# Substitutions in an antibody Fv against the CARD14 CARD domain

The target was the CARD domain of human caspase recruitment domain-containing protein 14 (CARD14).

Target sequence: DEETLWEMMESHRHRIVRCICPSRLTPYLRQAKVLCQLDEEEVLHSPRLTNSAMRAGHLLDLLKTRGKNGAIAFLESLKFHNPDVYTLVTGLQ

Its site was mostly helical and rich in arginine. H14, R15 and R18 preceded the largely nonpolar C19, I20 and C21, with R24 just beyond. A second stretch supplied N51, S52 and R55, and a third supplied P83 and the acidic D84.

Starting Fv: VH: QVQLVQSGAEVKKPGASVKVSCKASGYTFTDYAIHWVRQAPGQGLEWMGYINPKDGNTNYHQNFKDRVTMTRDTSISTAYMELSRLRSDDTAVYYCARDEIPDDDYGALGPWGQGTTVTVSS VL: DIVMSQSPSSLSASVGDRVTITCKSSQSIYSEDEEDNLLAWYQQKPGKSPKLLIYWADVLQSGVPDRFSGSGSGTDFTLTISSLQPEDFATYYCQQWYSGATFGQGTKLEIK

Predicted starting complex, target first:
Amino acid sequence: DEETLWEMMESHRHRIVRCICPSRLTPYLRQAKVLCQLDEEEVLHSPRLTNSAMRAGHLLDLLKTRGKNGAIAFLESLKFHNPDVYTLVTGLQ
Amino acid sequence: QVQLVQSGAEVKKPGASVKVSCKASGYTFTDYAIHWVRQAPGQGLEWMGYINPKDGNTNYHQNFKDRVTMTRDTSISTAYMELSRLRSDDTAVYYCARDEIPDDDYGALGPWGQGTTVTVSS
Amino acid sequence: DIVMSQSPSSLSASVGDRVTITCKSSQSIYSEDEEDNLLAWYQQKPGKSPKLLIYWADVLQSGVPDRFSGSGSGTDFTLTISSLQPEDFATYYCQQWYSGATFGQGTKLEIK
């Protein structure tokens, strides 16, 4: 189930990283406790992450380390903030 | 809800200039490029160029490069397109449209303005 | 400029029909960097602004009915309406953004 969720998201990674704005997603992900403050600071403010796609990619990589809860919280943030991407990844409306 | 609201219809004489405005709301204006597309009566869609509102950089189609200027005012979330040395074949509906994808200067055009009719006649 | 050629230029069909519209680009519009085809489809009804239907060749825009679908790769692309409805009377345009932006000449769909 966790593995299946991440396989679904990874098959669409190139589209996800282009579409999302990490700064809009991280407040919810903090509230869901799948990111800590240091994670958010790294995603949003690391000088090594020079564009939105790189920040989004790093966000996904961090969430993969947070188990099923990381996957679920990310999908919930997509449902609210990026419904087109949510539909693409899940096949749900 | 994303909206692009354009200025009203214009009637101009050949040789004049026209400046069309496009006021954006419902999203972070500087995150998405604004494109300008025109459509002559009974004709298809013709891309004119875009402006990146974050830094003001522009890319104009070669056919308009010498006559078009695209600007923006980030304080009021408004983009502008000015076309100079108007000719009768510039008669068209002029649309602004926003990229669907953030940080992509070339892309699919999601939200569109309602269009501004510009008529060039003597 | 990359030329986008649509076929047919116009067609008439009945409610309930399956309709296909094709778009061919003068060169490949697949981007290795984006790992996607840079192709969109638009619907425009008389007197109205164009409306984005599909981007990346096969992704439906939010709010677009699922009777619309896109397919194709490289240079050959298809928009399909699986069961035509009366509100689908419109002109349809494809558009690339691989290099600048260019639109096809349009396909006018008339309902019998």

Binder residues are marked HC (heavy chain) or LC (light chain), and unmarked residues belong to the target. Numbering is sequential along each chain rather than by an antibody scheme. All structures were computer models, and all effects on binding were predicted from them, not measured. Each trial modified the best design so far, called the incumbent.

## Trial 1: HC T28->I + HC D55->N + LC Q61->K

Predicted affinity improved greatly with these substitutions, and all three were carried forward. LC Q61 had only grazed D84, whereas the positively charged lysine formed a salt bridge with it. HC I28 replaced the threonine's hydrogen bond to R24 with packing, which an arginine's long side chain can also support. HC 55 made no stable contact in either form, and LC D36 gained packing against R15. The new charge pair was a plausible contributor, but no substitution was tested alone.

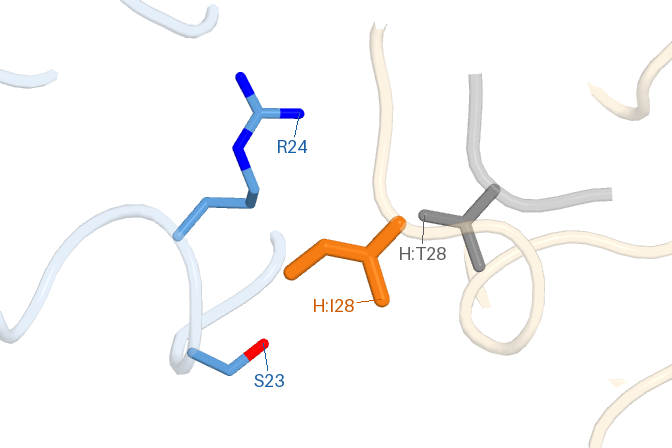
HC T28->I beside S23 and R24, with the old side chain gray, the new one orange and target residues blue. Here and below, any dashes link polar atoms that lie close in one sampled model; the text counts only contacts that most of the models share.

## Trial 2: LC E34->D + LC S62->R

This pair underperformed the incumbent in predicted binding and was dropped. The shorter LC D34 traded packing on R18 for a salt bridge. LC R62 still lay against P83 but exchanged packing on D84 for a backbone hydrogen bond. LC Y55 also stopped packing on D84, while LC W56 gained a backbone hydrogen bond to R15. The added polar contacts may not have repaid the lost packing.

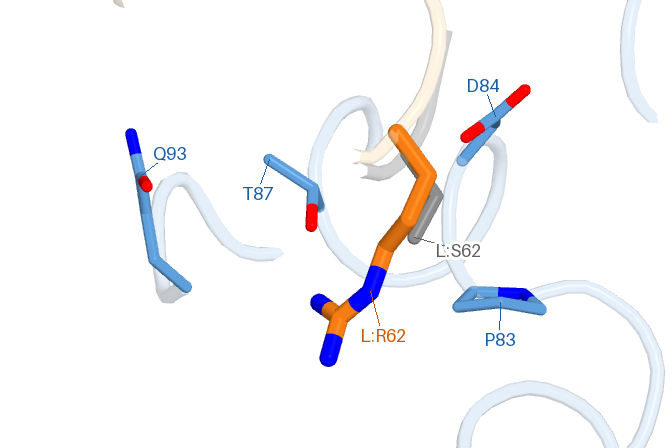
LC S62->R with target P83, D84, T87 and Q93.

## Trial 3: HC P102->L + LC K61->Q + LC A101->L

Had this set been adopted, the target would have been held far more weakly, according to the prediction. In the incumbent, HC P102 rested on C19, LC K61 paired with D84, and LC A101 had no consistent contact. The variant could not be placed reliably on the target, so its contacts offered no explanation, although two contacting side chains had been replaced at once.

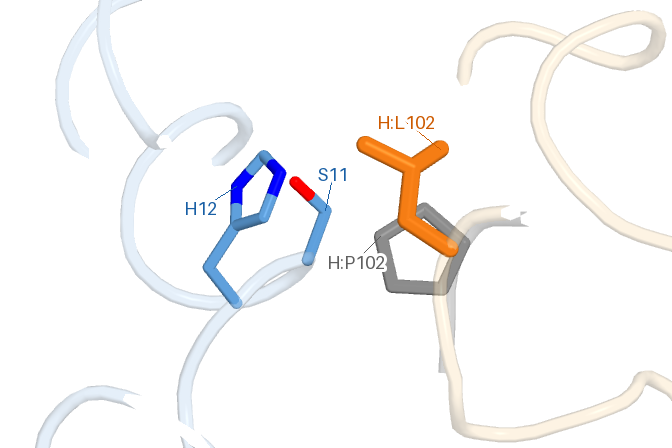
HC P102->L with target S11 and H12, the old binder superimposed on the new pose.

## Trial 4: HC P102->Y + LC K61->H

The computed effect on binding was strongly unfavorable, and the incumbent stayed. HC Y102 lay against I20, C21 and S52 instead of C19. LC H61, probably mostly uncharged, made a hydrogen bond to D84 in place of the salt bridge. New salt bridges formed to R18 and R24, but the light chain lost packing on R15, R18 and P83. The bulky ring, the missing charge or both could have been responsible.

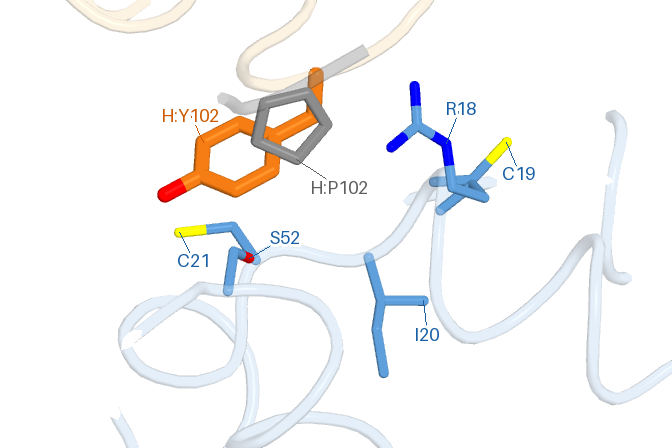
HC P102->Y among target R18, C19, I20, C21 and S52.

## Trial 5: HC E100->I + HC D104->S

Modelled affinity improved, making this variant the incumbent. HC E100 had held a negative charge close to the likewise negative D84, and isoleucine removed it without forming a lasting contact. HC 104 had no stable contact before or after, while HC P102 gained packing on S52. Relief of repulsion was a likely explanation, though the two substitutions were not separated.

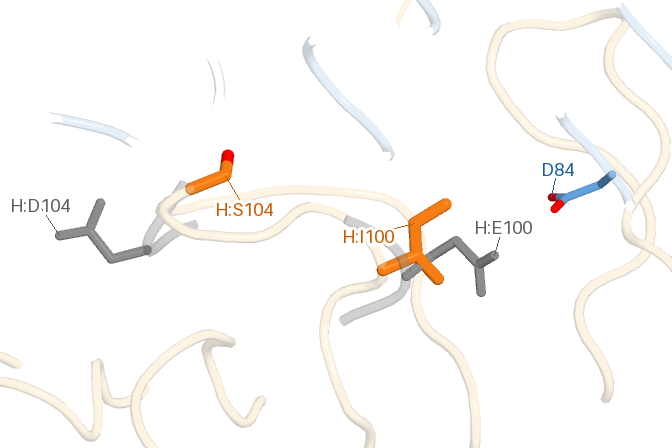
HC E100->I + HC D104->S with target D84.

## Trial 6: HC I101->F + HC Y106->E

In predicted binding this pair roughly matched the incumbent, which was retained. HC F101 kept the isoleucine's packing on R18 and reached C19 as well. HC E106 only brushed R18, where the tyrosine had lacked any steady contact. Hydrogen bonds to H14 and R18 appeared elsewhere, HC P102 traded S52 for C21, and some packing on R15 and P83 disappeared. Gains and losses apparently cancelled.

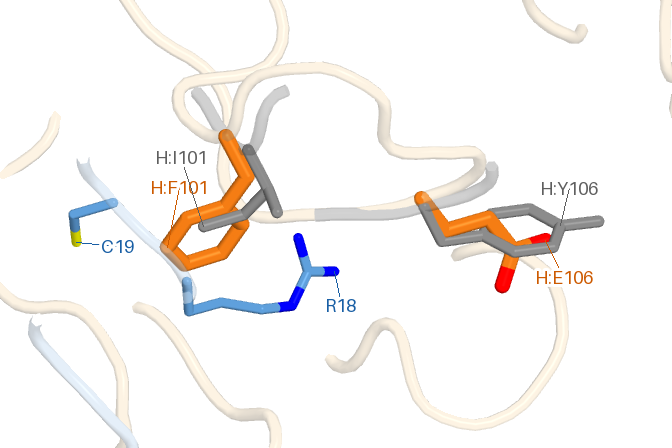
HC I101->F + HC Y106->E with target R18 and C19.

## Trial 7: HC D103->L + LC E34->Y

With these substitutions the Fv was expected to hold the target more weakly, so neither was kept. HC D103 had packed on S52, hydrogen-bonded to its backbone and formed a salt bridge with R55. Leucine, similar in shape but nonpolar, could make neither polar bond and scarcely reached S52. LC Y34 packed on R18 as the glutamate had. The lost aspartate bonds seemed the likelier cost, despite extra heavy-chain packing on C19 and C21.

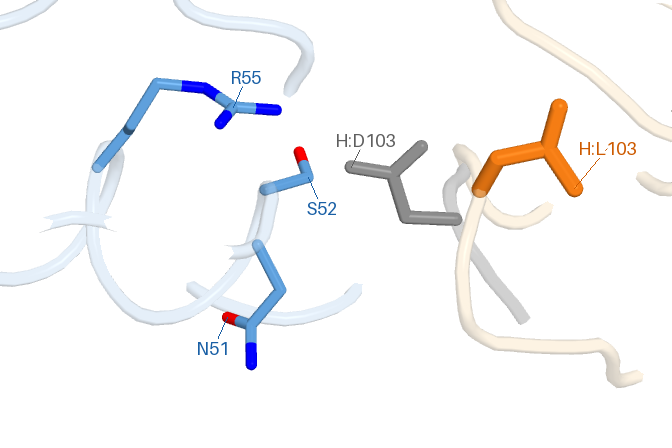
HC D103->L with target N51, S52 and R55.

## Trial 8: HC I101->F

Alone, this substitution had a slightly favorable predicted effect, and it joined the incumbent. The broad aromatic ring covered both R18 and C19, whereas isoleucine had met only R18. HC S104 gained a hydrogen bond to R18, and LC D36 lost packing on R15. Comparison with trial 6 suggested that HC Y106->E had offset this small benefit.

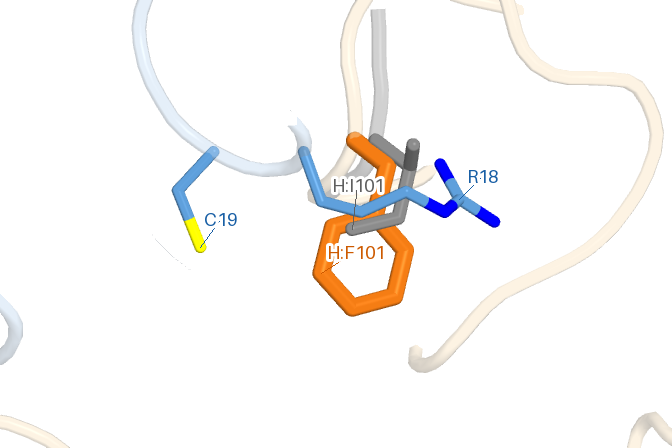
HC I101->F with target R18 and C19.

## Trial 9: HC F101->S + HC P102->F + HC S104->E

Predicted affinity was severely compromised, and the set was discarded. The small HC S101 lost C19 and hardly met R18, HC F102 packed on C21 instead of C19, and HC E104 lost the hydrogen bond to R18. The unchanged HC D103 also lost its polar bonds to S52 and R55, suggesting that the loop had been displaced. New salt bridges to R18 from HC D105 and LC D33 evidently did not compensate.

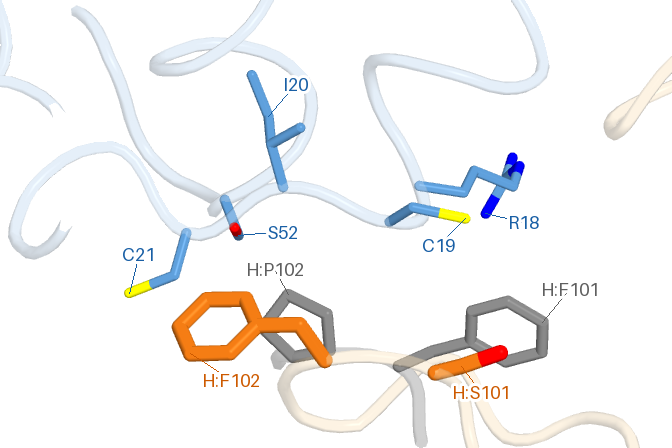
HC F101->S + HC P102->F with target R18, C19, I20, C21 and S52.

## Trial 10: LC D36->Y

This variant fell behind the incumbent in computed binding and was set aside. Tyrosine packed against H14 and R15 and hydrogen-bonded to their backbone. However, R15 lost its salt bridges with both LC D36 and LC D58. That arginine appeared better served by acidic partners than by added aromatic surface.

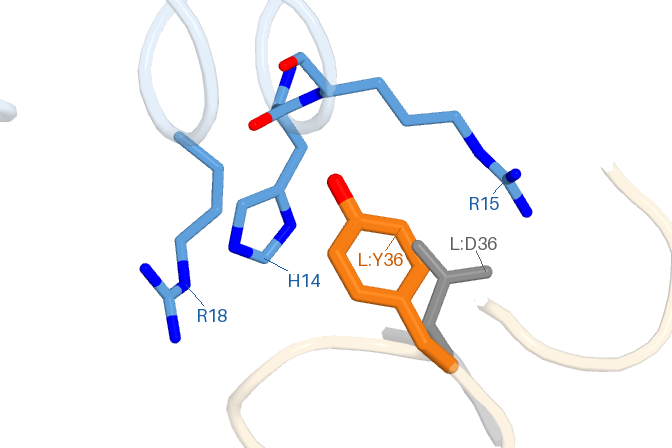
LC D36->Y with target H14, R15 and R18.

## Trial 11: HC P102->L

Adopting leucine here was predicted to loosen the hold on the target, so proline remained. Leucine kept the S52 contact but met C21 instead of C19. HC F101 also lost C19, and HC I28 lost its packing on R24. Tyrosine and phenylalanine had made the same switch toward C21, which suggested that compact, rigid proline kept the loop seated on C19.

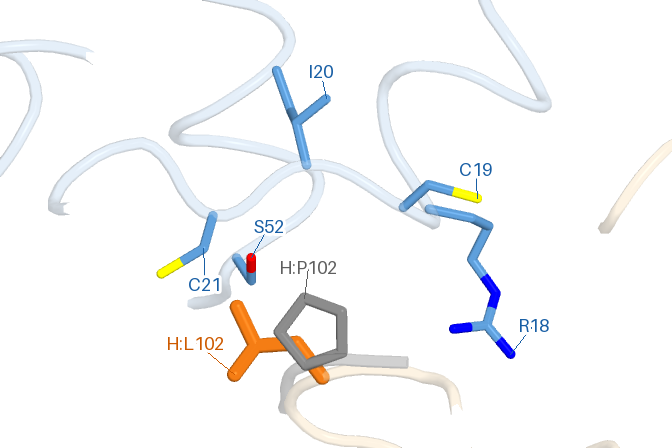
HC P102->L with target R18, C19, I20, C21 and S52.

## Trial 12: HC I28->T + HC S104->D

Restoring these two starting residues had an unfavorable modelled effect, and the incumbent stood. HC T28 made only glancing contact with R24, where isoleucine had packed, and HC D104 lost the serine's hydrogen bond to R18. HC D105 and HC Y106 engaged R18 instead, but the salt bridge from HC D103 to R55 broke. Either reversion could have caused the decline.

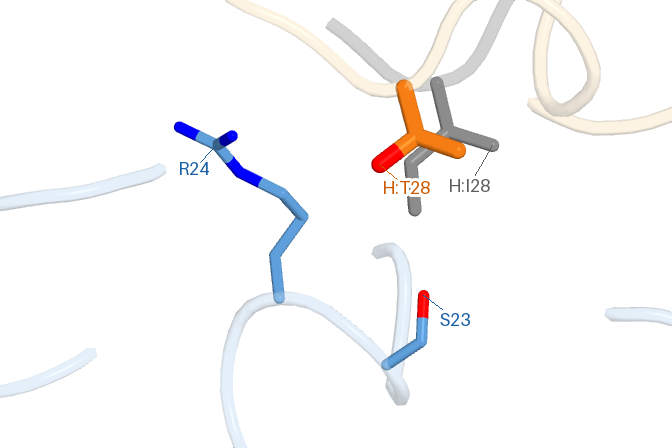
HC I28->T with target S23 and R24.

## Trial 13: LC E34->W + LC Y55->H + LC W56->Q

Predicted affinity was essentially unaltered, and the set was not carried forward. LC W34 kept packing on R18 without the glutamate's salt bridge. LC H55, a framework position, kept a hydrogen bond to D84 but lost packing there. LC Q56 exchanged the tryptophan's packing on R15, R18 and C19 for a backbone hydrogen bond to R15. LC D33 gained a salt bridge and a backbone hydrogen bond to R18, perhaps compensating, but the contacts did not fully explain this tolerance.

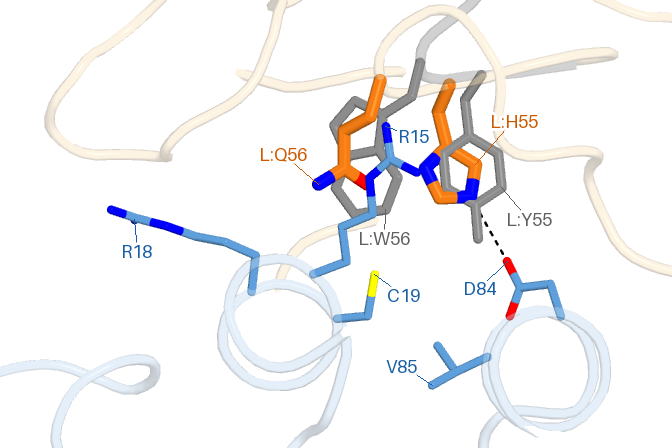
LC Y55->H + LC W56->Q with target R15, R18, C19, D84 and V85.

## Trial 14: HC D103->H

Histidine underperformed the incumbent's aspartate in predicted binding and was rejected. It still touched S52 but lost the packing on N51, the hydrogen bond to the S52 backbone and the salt bridge with R55. As with leucine in trial 7, the result pointed to a need for the carboxylate.

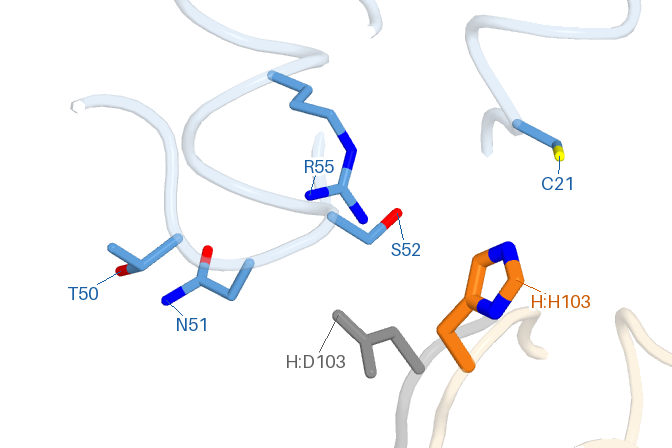
HC D103->H with target C21, T50, N51, S52 and R55.

## The resulting design

The best design came from trial 8 and carried HC T28->I + HC D55->N + HC E100->I + HC I101->F + HC D104->S + LC Q61->K. Its predicted binding was far better than that of the starting Fv, with moderate confidence in the modelled interface.

Final Fv: VH: QVQLVQSGAEVKKPGASVKVSCKASGYIFTDYAIHWVRQAPGQGLEWMGYINPKNGNTNYHQNFKDRVTMTRDTSISTAYMELSRLRSDDTAVYYCARDIFPDSDYGALGPWGQGTTVTVSS VL: DIVMSQSPSSLSASVGDRVTITCKSSQSIYSEDEEDNLLAWYQQKPGKSPKLLIYWADVLKSGVPDRFSGSGSGTDFTLTISSLQPEDFATYYCQQWYSGATFGQGTKLEIK

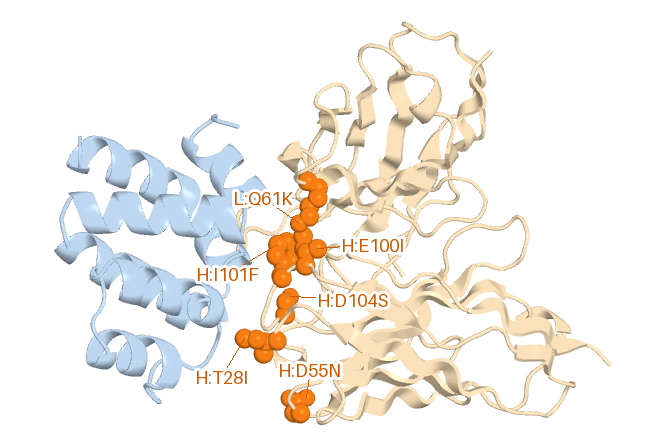
The final complex, with the target pale blue, the binder pale orange and side chains that differ from the start as orange spheres.

## What this target wanted from a binder

The predictions favored well-placed complementary charges: aspartate at HC 103 for R55 and the S52 backbone, and aspartate at LC 36 for R15. Over R18 and C19 they favored proline at HC 102 and, slightly, phenylalanine at HC 101. Single substitutions supported each of these choices.

With support only from combined substitutions, they also favored lysine at LC 61 facing D84, an uncharged HC 100, isoleucine at HC 28 against R24, and serine at HC 104 beside R18.

The features to avoid were an acid close to D84, larger side chains at HC 102, and loss of the acids facing R15 and R55. Added contacts were a poor guide by themselves, since several variants gained salt bridges and were still predicted to bind more weakly.